Student: Which surface does this nanobody cover on the DUF2845 domain-containing protein from Pseudomonadaceae?

The target is: MKKLIFIIFLLPIYVQASMRCGSGIISEGDTIFEVERKCGSPTSREVMNPIIDPNGRTPVNSVPVENWVYGDNNGMYYFLRFINGKLEKIESRRL

The starting nanobody is: QVQLQESGGGLVQPGGSLRLSCAASGSGSFIVVSGWYRQVPGKERELVATILRFSPNRFADSARGRFTISRGNAKNTVYLQMNNLKPEDTAVYYCWSLWFFDRPRDTWGQGTQVTVSS

Tutor: It covers a face made mostly of strands, with target Val69, Tyr77 and Phe79 offering hydrophobic packing, and Asp72, Glu91 and Arg93 offering charge. Numbering is sequential along each chain, without an antibody scheme. All structures and effects on binding here are computed rather than measured. Each mutant is compared with the template, the best design so far.

Student: What does Arg58Lys + Arg105Asp + Asp106Trp do?

Tutor: Computed binding goes down sharply, with no reliable placement of the binder. In the template, binder Arg58 in CDR2 pairs with target Asp72, and Asp106 in CDR3 with target Arg93. Tryptophan cannot keep that salt bridge, which may contribute.

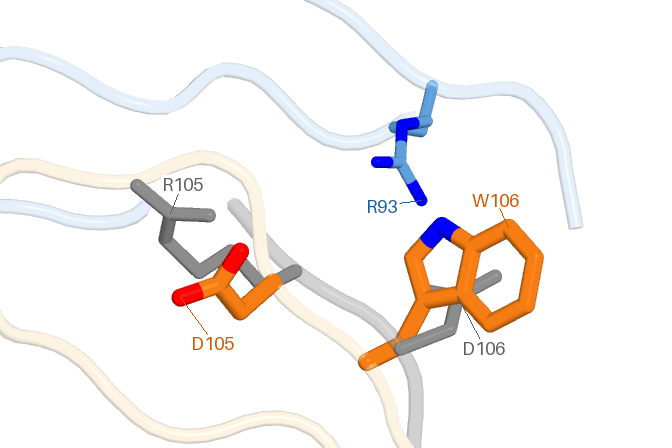
Asp106Trp and Arg105Asp are overlaid on the template pose near target Arg93, with old side chains gray, new ones orange and target residues blue. Only one of the repeated predictions is pictured each time, with dashes for its possible hydrogen bonds; some don't hold up in repeat predictions, and the text doesn't count them.

Student: And Leu52Ile + Leu98Pro + Arg105Asn?

Tutor: It is strongly disfavored by the calculation, and its pose is uncertain. Binder Leu52 normally rests against target Tyr77, and Leu98 against target Phe79. Proline may both reduce that packing and distort CDR3.

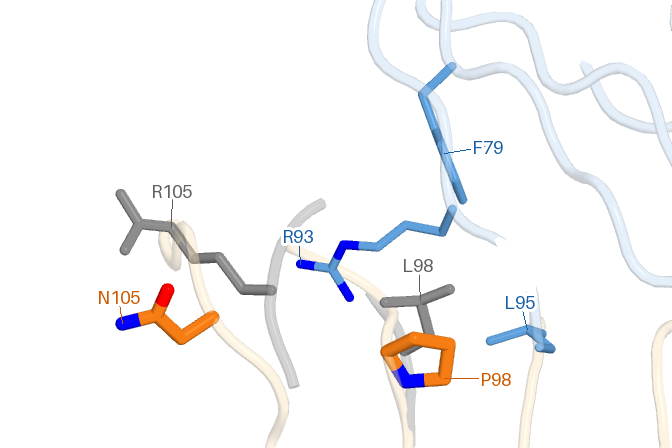
Leu98Pro and Arg105Asn are overlaid on the template pose beside target Phe79, Arg93 and Leu95.

Student: What about Arg58Ile + Leu98Arg + Phe100Tyr?

Tutor: This is expected to be a far weaker binder, with no dependable pose. Isoleucine cannot form the salt bridge to target Asp72, while the other mutations bring a charge and a hydroxyl to positions that contact target Phe79. Any of these could hurt.

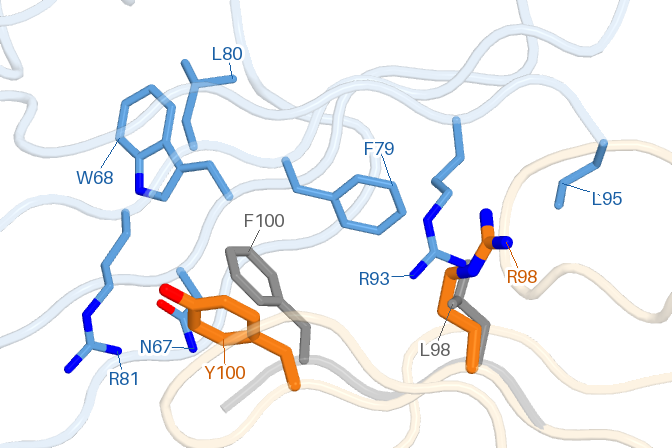
Phe100Tyr and Leu98Arg are overlaid on the template pose near target Asn67, Phe79 and Arg93.

Student: How does Val33Ile + Phe101Thr fare?

Tutor: It is predicted to bind more tightly and becomes the template. Binder Ile33 in CDR1 still meets target Tyr77 and Leu95, perhaps filling the space better. Binder Thr101 gives up the ring's contact with target Met48 but keeps the backbone hydrogen bonds to Asn67 and Arg81. Neither mutation can be credited alone.

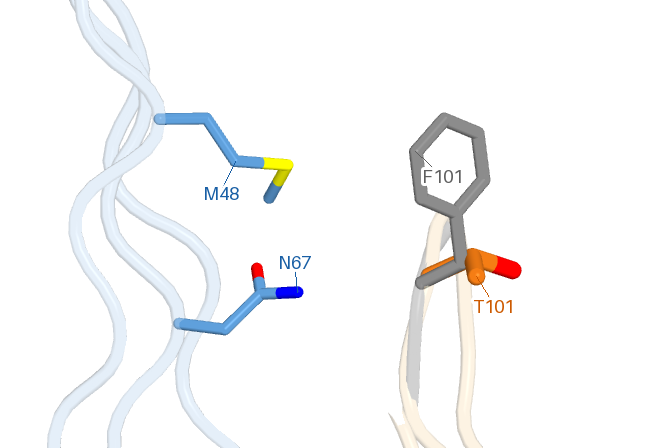
Phe101Thr is shown with target Met48 and Asn67.

Student: What happens with Ser29Ile + Asp106Pro?

Tutor: The pair is computed to be very unfavorable, leaving the pose unresolved. Binder Ser29 has no lasting target contact, so losing the charge opposite target Arg93, or constraining the loop with proline, seems the likelier cause.

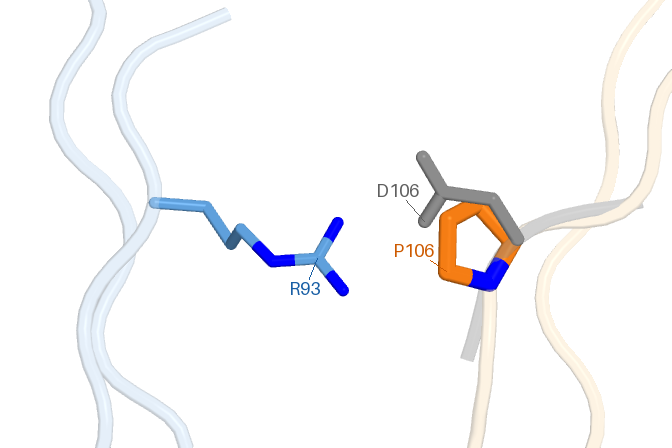
Asp106Pro is overlaid on the template pose opposite target Arg93.

Student: And Arg103His + Asp106Gln?

Tutor: Computed binding falls steeply. The template's Arg103 and Asp106 form salt bridges with target Glu91 and Arg93, respectively, whereas their replacements only graze those partners. Polarity alone seems a poor substitute for at least one of these charges.

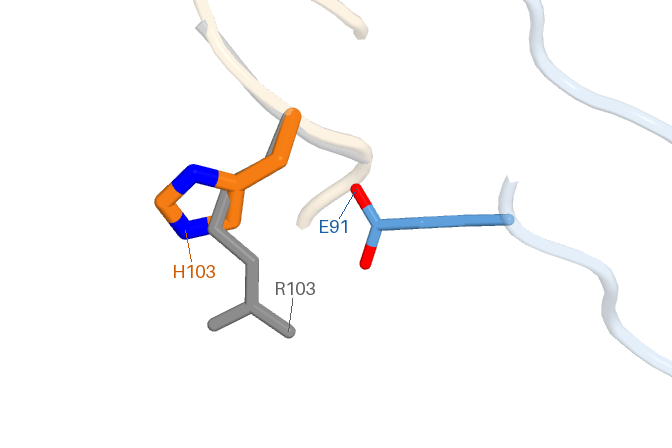
Arg103His is shown beside target Glu91.

Student: What of Leu52Asp + Asp102Val + Pro104Leu?

Tutor: It is predicted to bind much more weakly. Binder position 52 trades packing on target Thr43 for a hydrogen bond to Tyr77, and Leu104 gains contact with target Arg93 and a backbone hydrogen bond to Glu91. However, binder Arg103 loses its salt bridge, and burying aspartate may be costly.

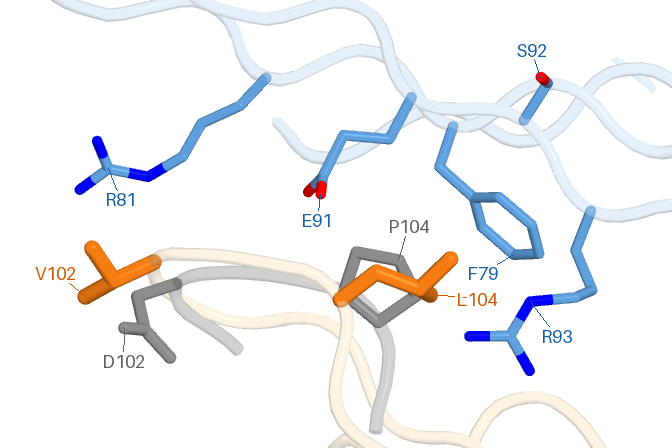
Pro104Leu and Asp102Val appear with target Phe79, Arg81, Glu91 and Arg93.

Student: How about Trp99Thr + Asp102Val + Arg103Thr?

Tutor: Computed binding goes up, making this the new template. Binder Thr103 hydrogen-bonds to target Glu91 in place of the salt bridge, so that charge pair appears dispensable. Binder Val102 only brushes target Arg81 and Glu91, and position 99 has no stable contact before or after. The contacts do not clearly explain the gain.

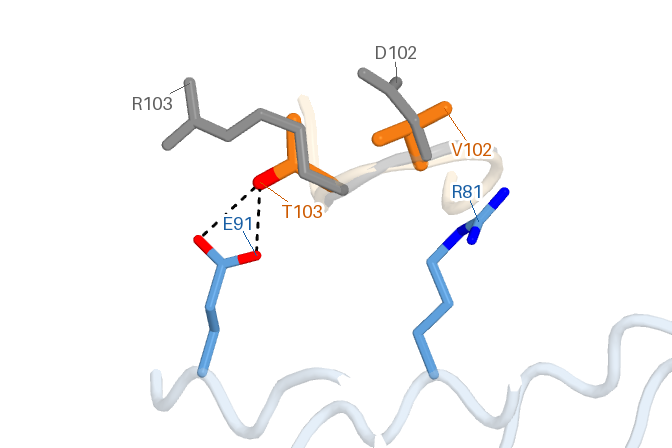
Arg103Thr and Asp102Val appear with target Arg81 and Glu91.

Student: What does Arg53Lys + Pro56Ser change?

Tutor: Computed binding is essentially unchanged, so the template stays. Binder Arg53 hardly reaches target Thr43, while lysine forms a salt bridge with target Glu46; binder position 56 stays out of steady contact. Perhaps the new pair only repays the cost of shedding water.

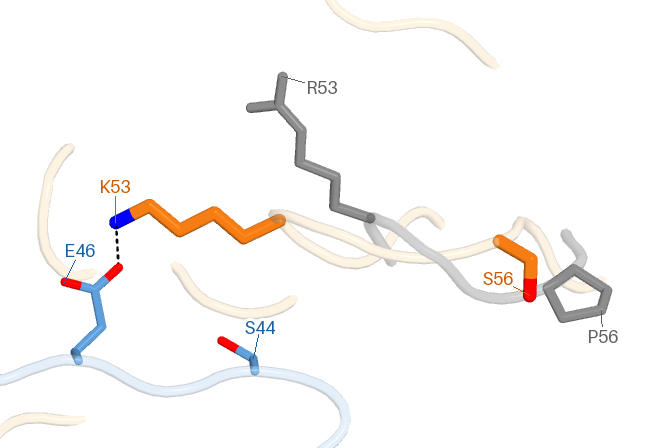
Arg53Lys and Pro56Ser are shown with target Ser44 and Glu46.

Student: And Val102Pro + Asp106Glu?

Tutor: The calculation heavily disfavors it and finds no trustworthy pose. Glutamate keeps the charge that pairs with target Arg93, but its extra length may spoil the geometry. Alternatively, proline may reshape CDR3.

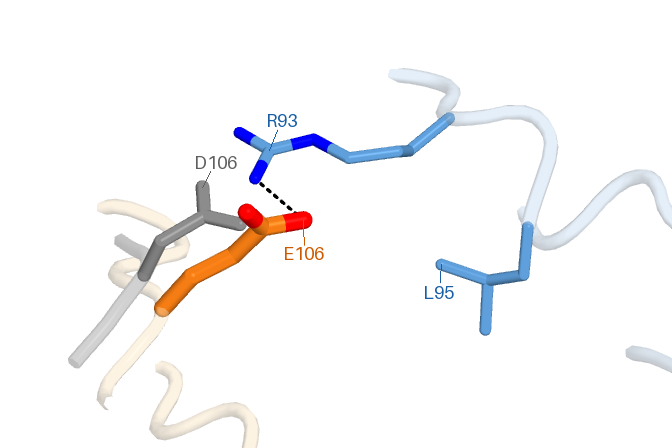
Asp106Glu is shown with target Arg93 and Leu95.

Student: What comes of Phe30Tyr + Ile33Val + Pro104Tyr?

Tutor: A much weaker binder is expected, with uncertain placement. Binder Pro104 lies against target Phe79 and Glu91, where a bulky tyrosine may fit poorly. The mutant also undoes Val33Ile, so the cause is not isolated.

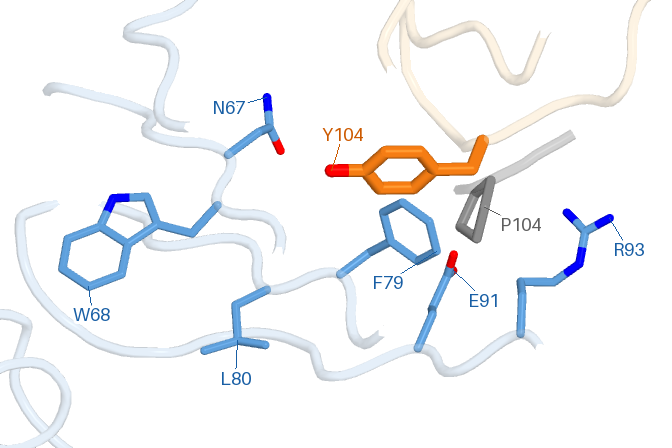
Pro104Tyr appears among target residues including Phe79, Glu91 and Arg93.

Student: How does Arg53Ser + Leu98Glu + Thr101Ser do?

Tutor: It is computed to be highly unfavorable, and no convincing pose emerges. Glutamate puts a charge where binder Leu98 meets target Phe79. Together with the proline and arginine mutants, this suggests that the position prefers leucine's nonpolar bulk.

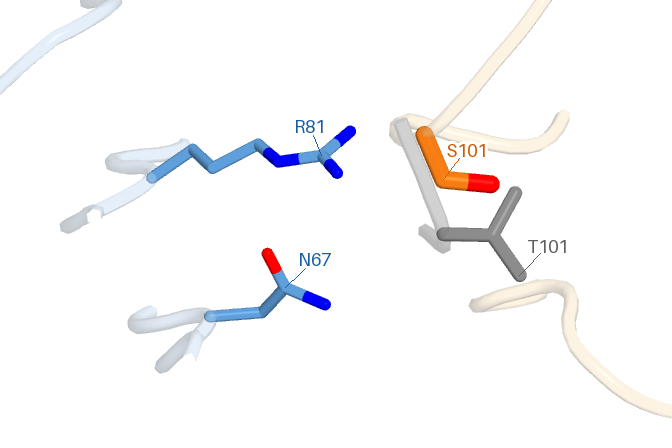
Thr101Ser is shown with target Asn67 and Arg81.

Student: What about Ser55Gly + Phe100Leu + Thr103Glu?

Tutor: Computed binding drops a long way. Binder Leu100 still touches target Asn67, Phe79 and Arg81, but lacks phenylalanine's contact with Leu80 and its backbone hydrogen bond to Asn67. Binder Glu103 loses the bond to target Glu91, plausibly because like charges repel.

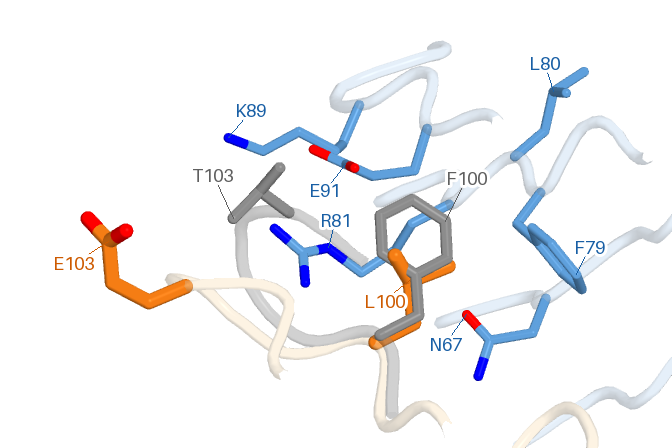
Phe100Leu and Thr103Glu appear near target Asn67, Phe79, Leu80 and Glu91, with the template overlaid on the mutant's pose.

Student: And Trp96Ile + Phe100Leu?

Tutor: This mutant is predicted to bind far more weakly, without a reliable pose. Binder Trp96 covers target Leu95, and Phe100 covers the patch around target Phe79. Smaller aliphatic side chains probably leave gaps where the rings sit.

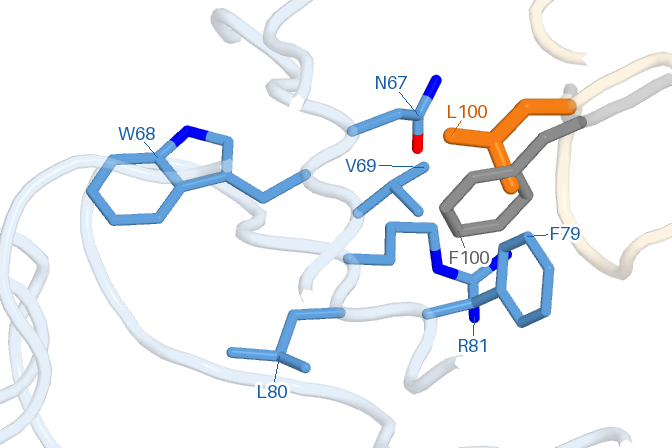
Phe100Leu appears with target residues including Asn67, Phe79, Leu80 and Arg81.

Student: What does Thr101Ser + Val102Tyr do?

Tutor: It is disfavored by the calculation. Binder Tyr102 rests against target Arg81, which valine only skims, but Ser101 loses the backbone hydrogen bond to that arginine. Threonine's branching may help hold the backbone in position.

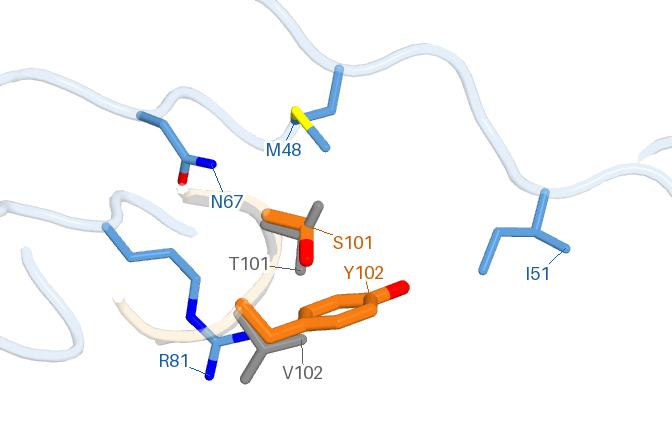
Thr101Ser and Val102Tyr appear with target Met48, Ile51, Asn67 and Arg81.

Student: And Thr101Gly + Pro104Leu?

Tutor: Computed binding goes down. Binder Gly101 keeps the backbone hydrogen bond to target Arg81 but loses the one to Asn67, while binder Leu104 adds one to target Glu91. Both mutations may make CDR3 more flexible, outweighing the new bond.

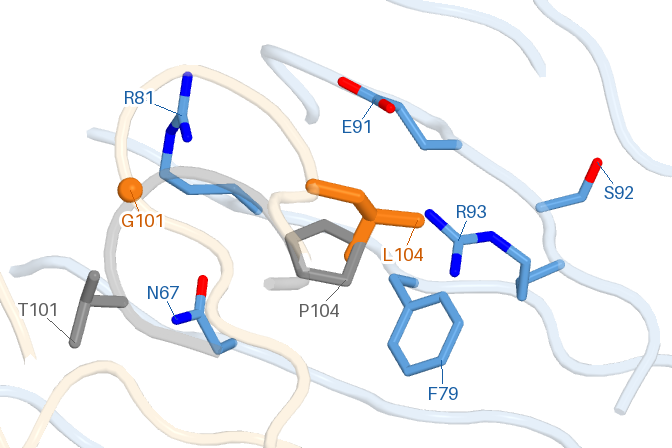
Pro104Leu and Thr101Gly appear with target Asn67, Phe79, Arg81 and Glu91.

Student: Which design comes out best overall?

Tutor: The one carrying Val33Ile + Trp99Thr + Phe101Thr + Asp102Val + Arg103Thr. It is expected to be a far stronger binder than the starting nanobody, although confidence in its predicted interface is only moderate.

Its sequence is: QVQLQESGGGLVQPGGSLRLSCAASGSGSFIVISGWYRQVPGKERELVATILRFSPNRFADSARGRFTISRGNAKNTVYLQMNNLKPEDTAVYYCWSLTFTVTPRDTWGQGTQVTVSS

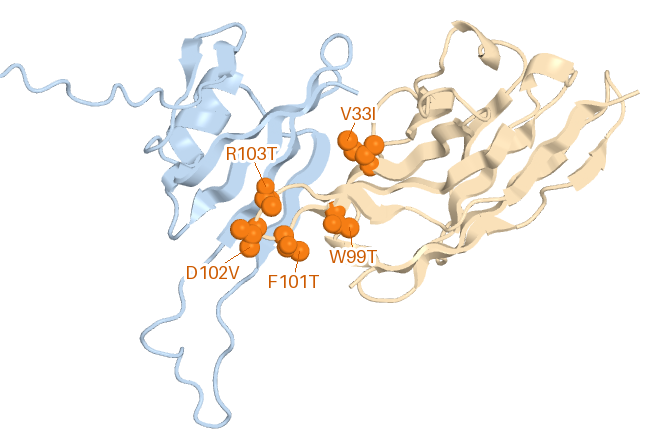
The final complex shows the target in pale blue and the binder in pale orange, with side chains that differ from the start as orange spheres.

Student: So what does this target want from a binder?

Tutor: The predictions favor a CDR3 that covers target Phe79 with nonpolar side chains: aliphatic Leu98, aromatic Phe100 and compact Pro104. Binder Ile33, Leu52 and Trp96 extend that packing over target Tyr77 and Leu95. The backbone at binder Phe100 and Thr101 bonds to target Asn67, with Thr101 also reaching Arg81, and a small hydroxyl side chain at binder position 103 suits target Glu91. They also favor keeping binder Arg58 opposite target Asp72, and binder Asp106 opposite target Arg93.

They disfavor mutants that put charge at binder position 52 or 98, shrink the aromatic residues at 96 and 100, reduce Thr101 to serine or glycine, add prolines to CDR3, or replace Pro104 or Asp106. Because every mutant combines mutations, these preferences for individual positions remain inferences.